# Designing a minibinder for prophage pi2 protein 40

The target is prophage pi2 protein 40, possibly a single domain of it: MLKKVINVGGKEVAFRSSATVPRLYRAKFKRDIFKDLAKLESSYKGSKEEGEEFAIDDLEIFENVAYIMAYHADNTIPDNIDDWLDQFEMFSIYEVLPEILALWGTNLITDIDSKKNLKKVAGR

The starting design is a 68-residue minibinder: NRKKELDKLYNQLDKLRKSSDEKFDEIIKELEKEAYSEAGKARLRMMKRIKVIFLRFLSPMKKEVKSQ

Predicted complex (target, then binder):
Amino acid sequence: MLKKVINVGGKEVAFRSSATVPRLYRAKFKRDIFKDLAKLESSYKGSKEEGEEFAIDDLEIFENVAYIMAYHADNTIPDNIDDWLDQFEMFSIYEVLPEILALWGTNLITDIDSKKNLKKVAGR
Amino acid sequence: NRKKELDKLYNQLDKLRKSSDEKFDEIIKELEKEAYSEAGKARLRMMKRIKVIFLRFLSPMKKEVKSQ
């Protein structure tokens, strides 16, 4: 339930993180956000000598997360992620990705920790 | 001809990489203050990994390293 307004290329954009983000991501993209993150981790362990490994597809996950969090905060934005991204200049969204990902990571980790604690207690 | 455009793109990406590096460092510093639980430690690890991956995307290491 974290919400933040971030300036993206001169445009104020609301982002919201909650326990629903993984479900929205799966519904919208038909992908598991944690599997996508693990895929990025594999790319991270790849050789830095192969800078070409980071194709558009590898970073699409960050755009997808940003879109889901923006949609979660404001459901009047375009239903299509490409239409939403077209509102910004190419690098504008990437300039604020660290802030967006921090907001997402804060809520995500907290939710996972709560689930783990509940499971541990129940599984005792 | 294309080399001038590539150099301009390189400069733009380098500026973005440096500003992102600073922003990630600030976020990581804050997360380190809260890394006293397993969830806090996991969050710190994930953000450090995301930082490395994201900065590599912005790193133009495709070609020869032409030292500045």

The target site is mostly helical. It includes nonpolar and aromatic residues such as L37, Y44, L59, F91, P98, L101 and W104, alongside acidic E41, D58 and E95.

All structures and outcomes here are computational predictions, not assay results. Each trial substitutes binder residues in the running best, initially the starting design, whose placement on the target is uncertain.

## Trial 1

What happens with L16N in helix 1 and R43Y in helix 2?

Result: The pair comes out behind in the prediction. Neither version docks reliably, so contacts cannot explain why. Asparagine is more polar than leucine and less suited to helices, while tyrosine removes a charge; either might matter.

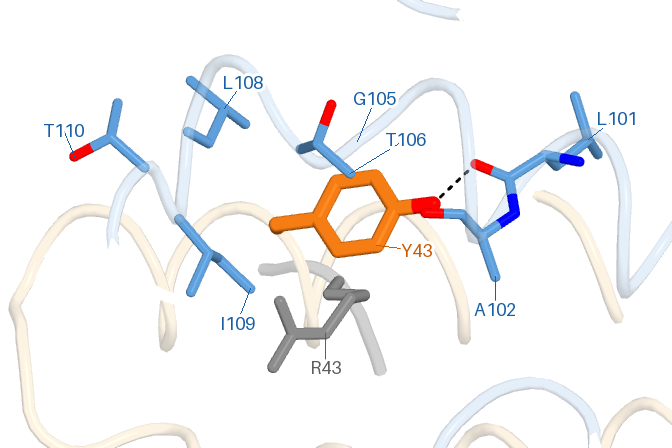
R43Y near target G105, T106 and I109, with the old side chain gray, the new one orange and target residues blue. These views use one predicted model apiece and draw its polar contacts as dashes; the text follows the consensus of the predictions, so the two can differ.

## Trial 2

Does A42V, in helix 2, make a difference?

Result: It is predicted to be harmless, with no real gain. Valine adds branched bulk, but the binder's placement remains unsettled, and the starting design stays.

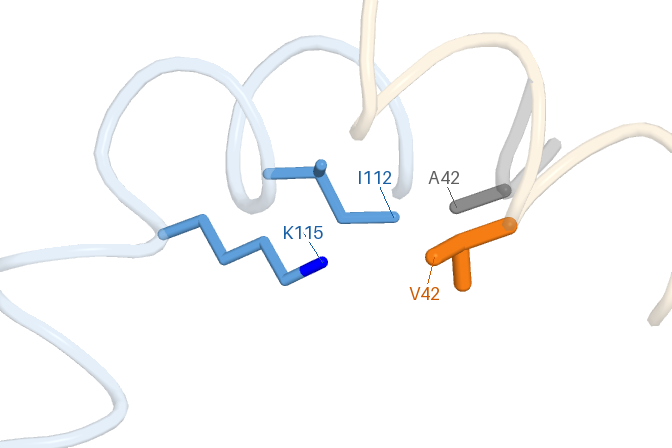
A42V with target I112 and K115.

## Trial 3

How do M47R and R49Q fare together in helix 2?

Result: They are predicted to diminish binding. A nonpolar side chain becomes charged and a charged one neutral, but without a trustworthy pose, the cause is unclear.

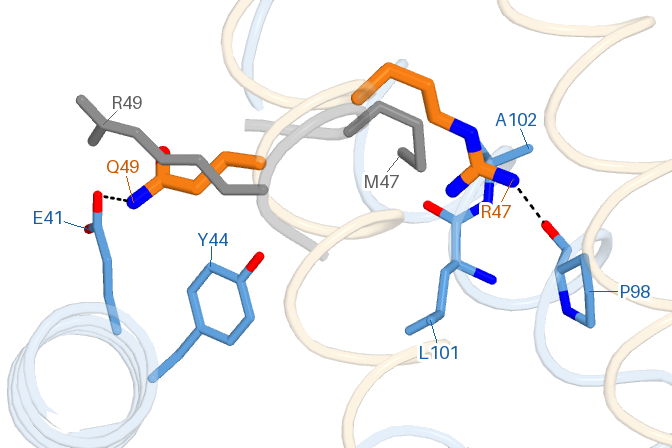
M47R and R49Q with target E41, Y44, P98, L101 and A102.

## Trial 4

What about R56K, also in helix 2?

Result: The prediction is about level. Lysine preserves the positive charge, and the binder still has no dependable position on the target.

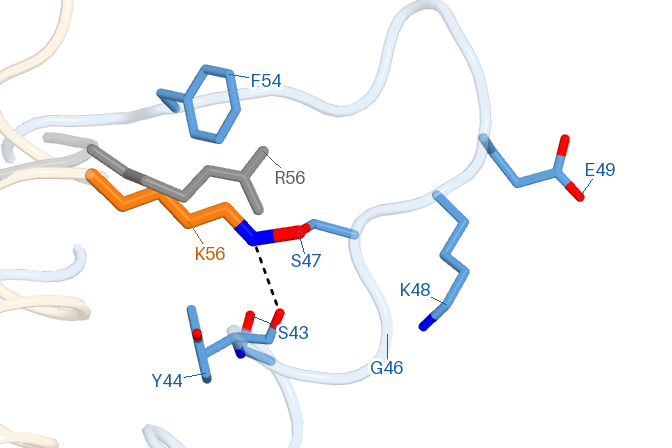
R56K with target S43, Y44 and E49.

## Trial 5

What follows from M46F, I50M and E64R, all in helix 2?

Result: This design comes out far ahead in the prediction and becomes the running best. A defined pose emerges, with binder F46 against target W104, G105 and L108, and binder M50 against target L101. Binder R64 finds no lasting partner.

Glycine's lack of a side chain plausibly leaves room for the phenyl ring, while flexible methionine can adapt to a nonpolar surface. The gain cannot be assigned to any one substitution.

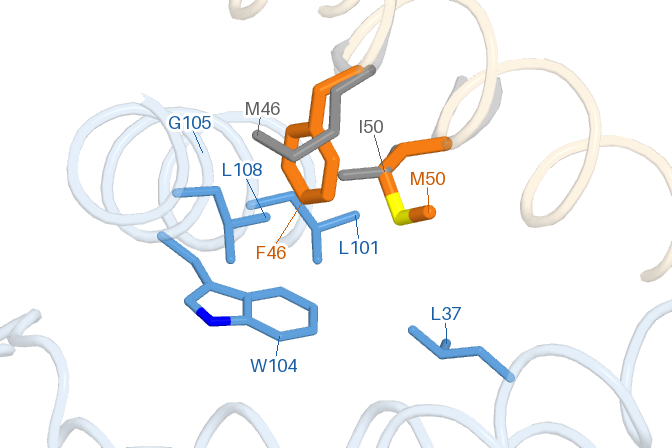
M46F and I50M with target L37, L101, W104, G105 and L108, the old binder overlaid on the new pose.

## Trial 6

How does helix 1 take L6R?

Result: Predicted binding hardly moves. Neither side chain consistently reaches the target, which probably explains why a charge is tolerated. Binder F57 loses contact with target A55, and the running best stands.

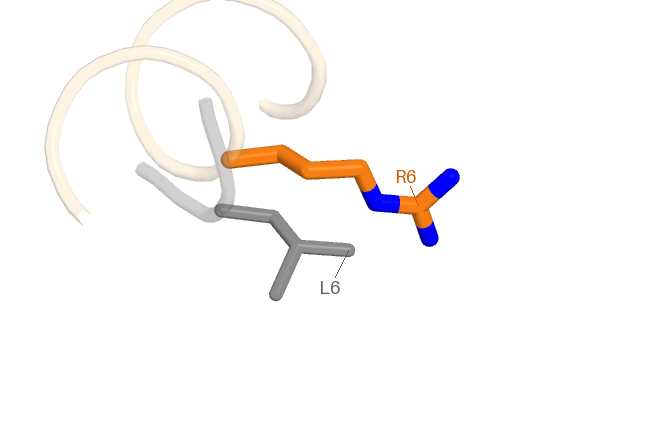
L6R, the old binder overlaid on the new pose, with no target residue near enough to draw.

## Trial 7

What does P60R do in helix 2?

Result: It is predicted to boost binding greatly and is carried forward. Proline has no stable target contact, and arginine only grazes target F54. Nearby, binder I53 now rests against target Y44 and binder R56 hydrogen-bonds to that tyrosine's backbone, while binder F57 leaves target L40.

Proline lacks the amide hydrogen that helical hydrogen bonding needs, so replacing it may let this stretch settle better against the target.

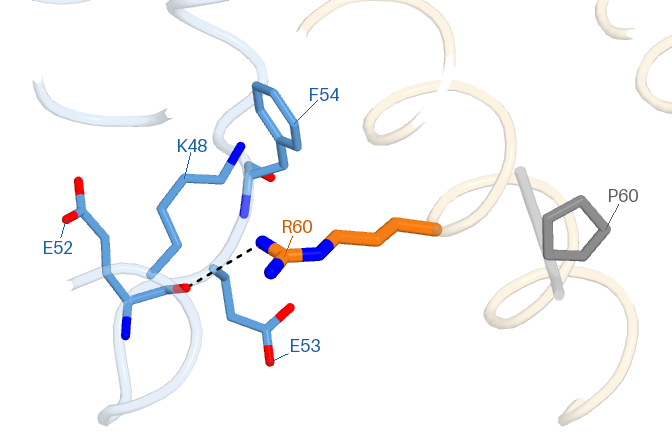
P60R with target K48, E52, E53 and F54, the old binder overlaid on the new pose.

## Trial 8

Where does L13E, in helix 1, leave the design?

Result: It comes out far behind in the prediction. Leucine lies against target F91, whereas glutamate makes no lasting contact. New packing of binder F46 on target L101 and binder I53 on target E41 does not compensate. A carboxylate is likely a poor replacement for a hydrocarbon beside this aromatic ring.

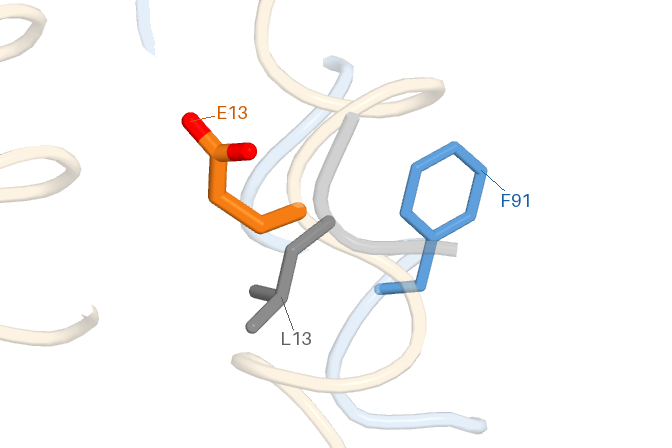
L13E with target F91.

## Trial 9

What is the effect of S20V in helix 1 with F57A in helix 2?

Result: The pair is predicted to be helpful and joins the running best. Serine only brushes target Y94 and P98, whereas valine packs against P98's nonpolar ring. Alanine keeps the phenylalanine's contact with target L59, adds target D58, and hydrogen-bonds through its own backbone to target Y44.

Binder S19 and K23 gain a hydrogen bond and a salt bridge, respectively, with target E95, and binder M50 reaches target L37. More bulk at one position and less at the other may seat the helices better, though their contributions are not separated.

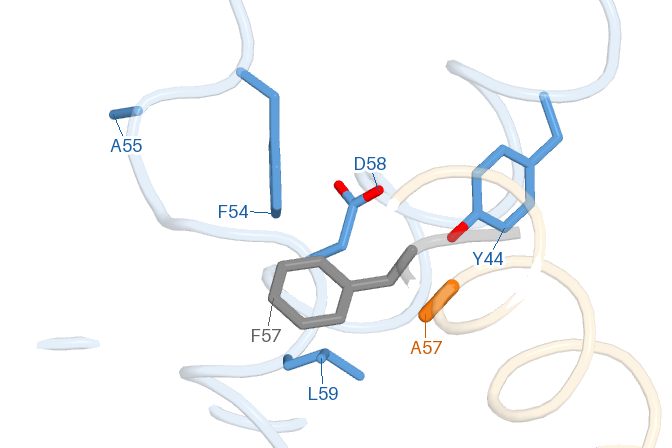
F57A with target Y44, D58 and L59.

## Trial 10

How does S19K play out in helix 1?

Result: The prediction is essentially unchanged, so serine stays. Its hydrogen bond to target E95 becomes a lysine salt bridge, while binder K23 moves its own bridge from target E95 to E99. Binder R49 also loses a close approach to like-charged target K45. These rearrangements seem to trade comparable interactions.

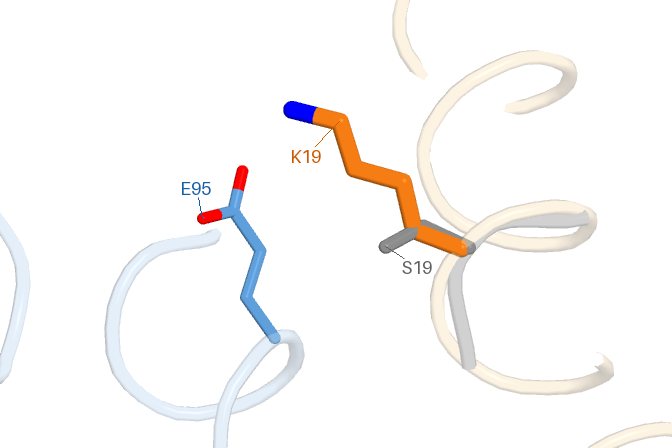
S19K with target E95.

## Trial 11

What if S19K comes with D21E in helix 1 and M61R in helix 2?

Result: The trio is predicted to be harmless but no better, and is not kept. Binder K19 again pairs with target E95, and position 21 stays off the interface. Binder R61 preserves methionine's packing on target L59 and adds a salt bridge to target D57, while binder M50 loses target L37. Exposed salt bridges may gain little because water already stabilizes their charges.

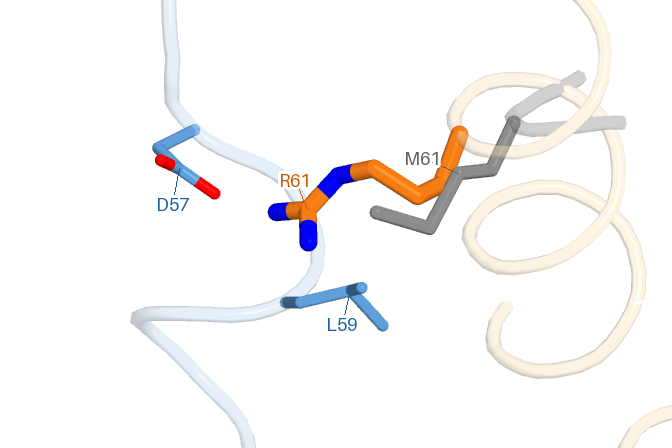
M61R with target D57 and L59.

## Trial 12

How do F46L and M47F compare with the running best in helix 2?

Result: They are predicted to be very harmful. Binder F46 touches target W104, G105, L108 and L118; leucine retains only L108. Binder F47 keeps methionine's partners, target L101 and A102, and binder M50 loses target L37. The reduced reach at position 46 is a plausible cause, although crowding at 47 cannot be excluded.

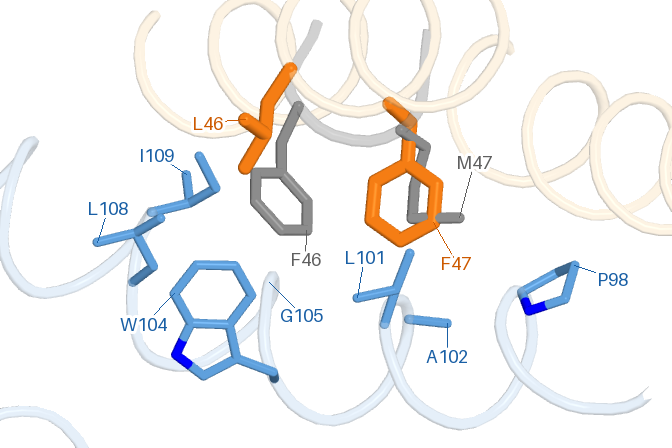
F46L and M47F with target L101, A102, W104, G105 and L108.

## Trial 13

What comes of K23N in helix 1 plus R56H and M61L in helix 2?

Result: The design draws level in the prediction and is set aside. Asparagine loses lysine's salt bridge to target E95 but keeps the hydrogen bond to its backbone and the packing on target P98. Binder H56 still meets target Y44, and binder L61 still meets target L59. Preserved packing may matter more here than the charge pair.

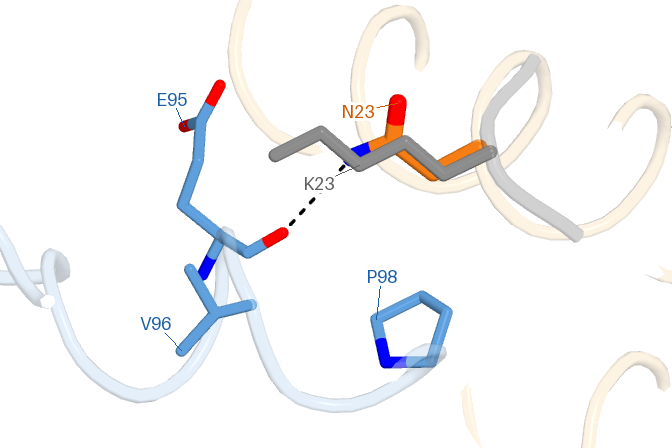
K23N with target E95, V96 and P98.

## Trial 14

What does F24P mean for helix 1?

Result: Predicted binding diminishes sharply. Phenylalanine covers target P98 and L101; with proline, the binder no longer docks reliably. The substitution removes a broad nonpolar surface and probably distorts the helix, and this trial cannot separate those effects.

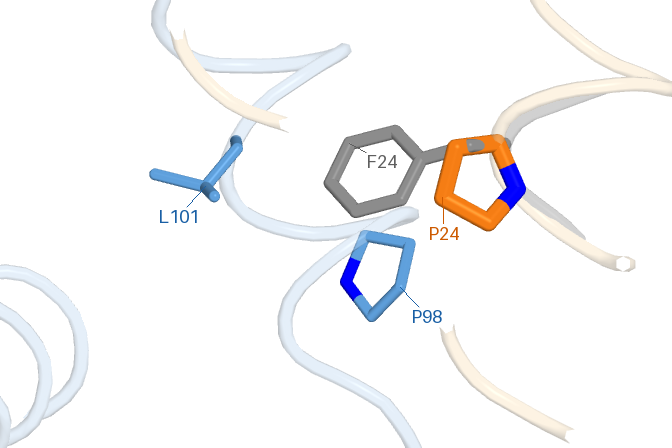
F24P with target P98 and L101.

## Trial 15

How does the design respond to L16Y in helix 1 and R43H in helix 2?

Result: It comes out behind in the prediction. Tyrosine keeps leucine's contacts with target F91 and E95 but loses target Y94, and binder K23 loses its salt bridge. Histidine keeps arginine's contact with target G105, adding target T106 and a hydrogen bond to target A102's backbone. Leucine may simply fit position 16 better, but neither substitution is tested alone.

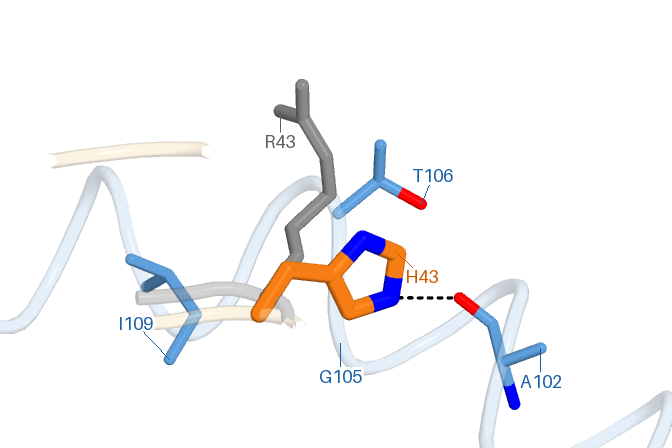
R43H with target A102, G105, T106 and I109.

## Trial 16

What happens with L9P in helix 1 alongside F46M and L58F in helix 2?

Result: The combination is predicted to diminish binding severely. Binder position 9 loses target F91, and position 46 loses all its steady contacts, including target W104. Position 58 gives up target L59 for a glancing touch on target Y94. Lost nonpolar packing and a proline-strained helix could each contribute.

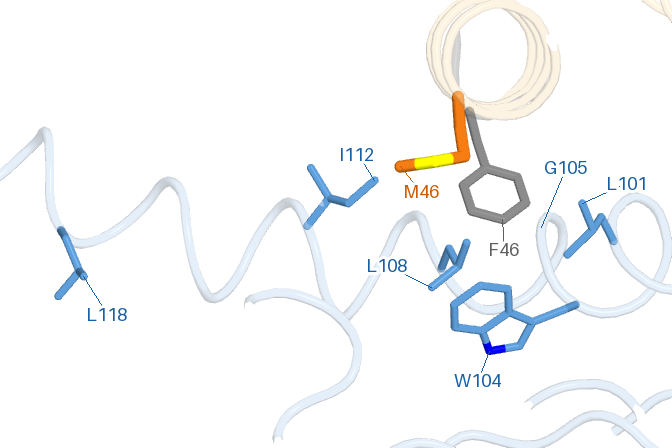
F46M with target W104, G105, L108 and L118.

## Trial 17

How do A42P, L58Y and M61L fare in helix 2?

Result: They come out well behind in the prediction, by a large margin. Alanine skims target L118, whereas proline presses on target I109. Tyrosine loses leucine's contact with target L59, while binder L61 retains it. Since M61L also appears in the level design of trial 13, suspicion falls on helix distortion at 42 or a poor fit at 58.

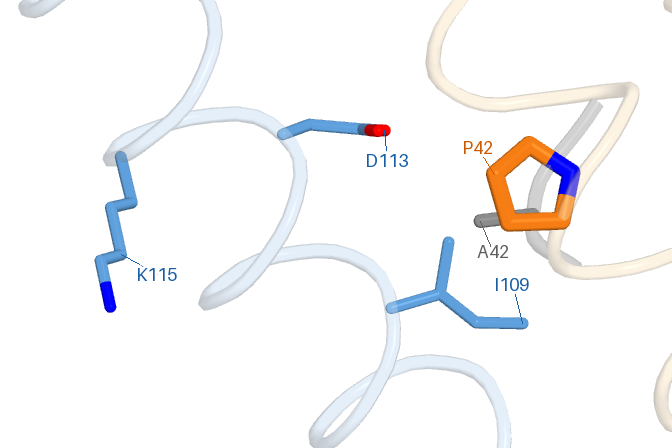
A42P with target I109, D113 and K115.

## What the target wants

The overall best comes from trial 9 and carries S20V, M46F, I50M, F57A, P60R and E64R: NRKKELDKLYNQLDKLRKSVDEKFDEIIKELEKEAYSEAGKARLRFMKRMKVIFLRALSRMKKRVKSQ

It comes out far ahead of the start in the prediction, with a confidently modelled interface.

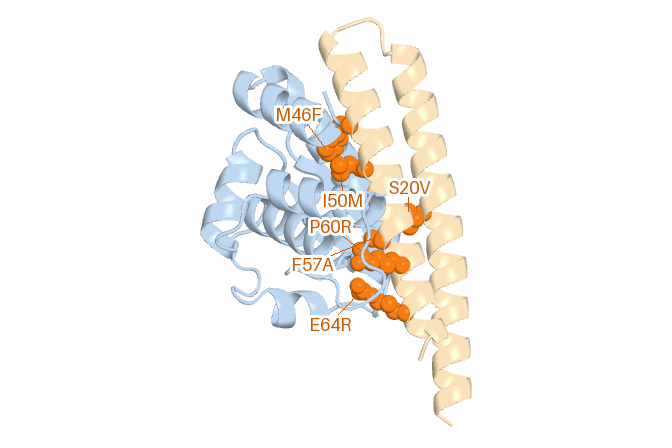
The final complex, target pale blue and binder pale orange, with side chains that differ from the start as orange spheres.

The predictions favor two intact helices with nonpolar faces. In helix 1, binder L9, L13 and L16 gather around target F91, while binder V20, F24 and I27 cover target P98.

In helix 2, they favor phenylalanine at 46, against target W104, G105 and L108, with binder M47 and M50 on target L101. Binder I53 and F54 add nonpolar packing on target F62, and binder A57 and L58 meet target L59. Binder R60 reaches target Y44 and forms a salt bridge with target D58. Positions 19, 23, 56 and 61 tolerate alternatives that keep their target partners, and extra salt bridges bring no evident gain.

The predictions argue against glutamate at 13 and proline within these helices. Smaller side chains at 46 and aromatics at 16 or 58 also look unfavorable, although that evidence comes only from combined substitutions.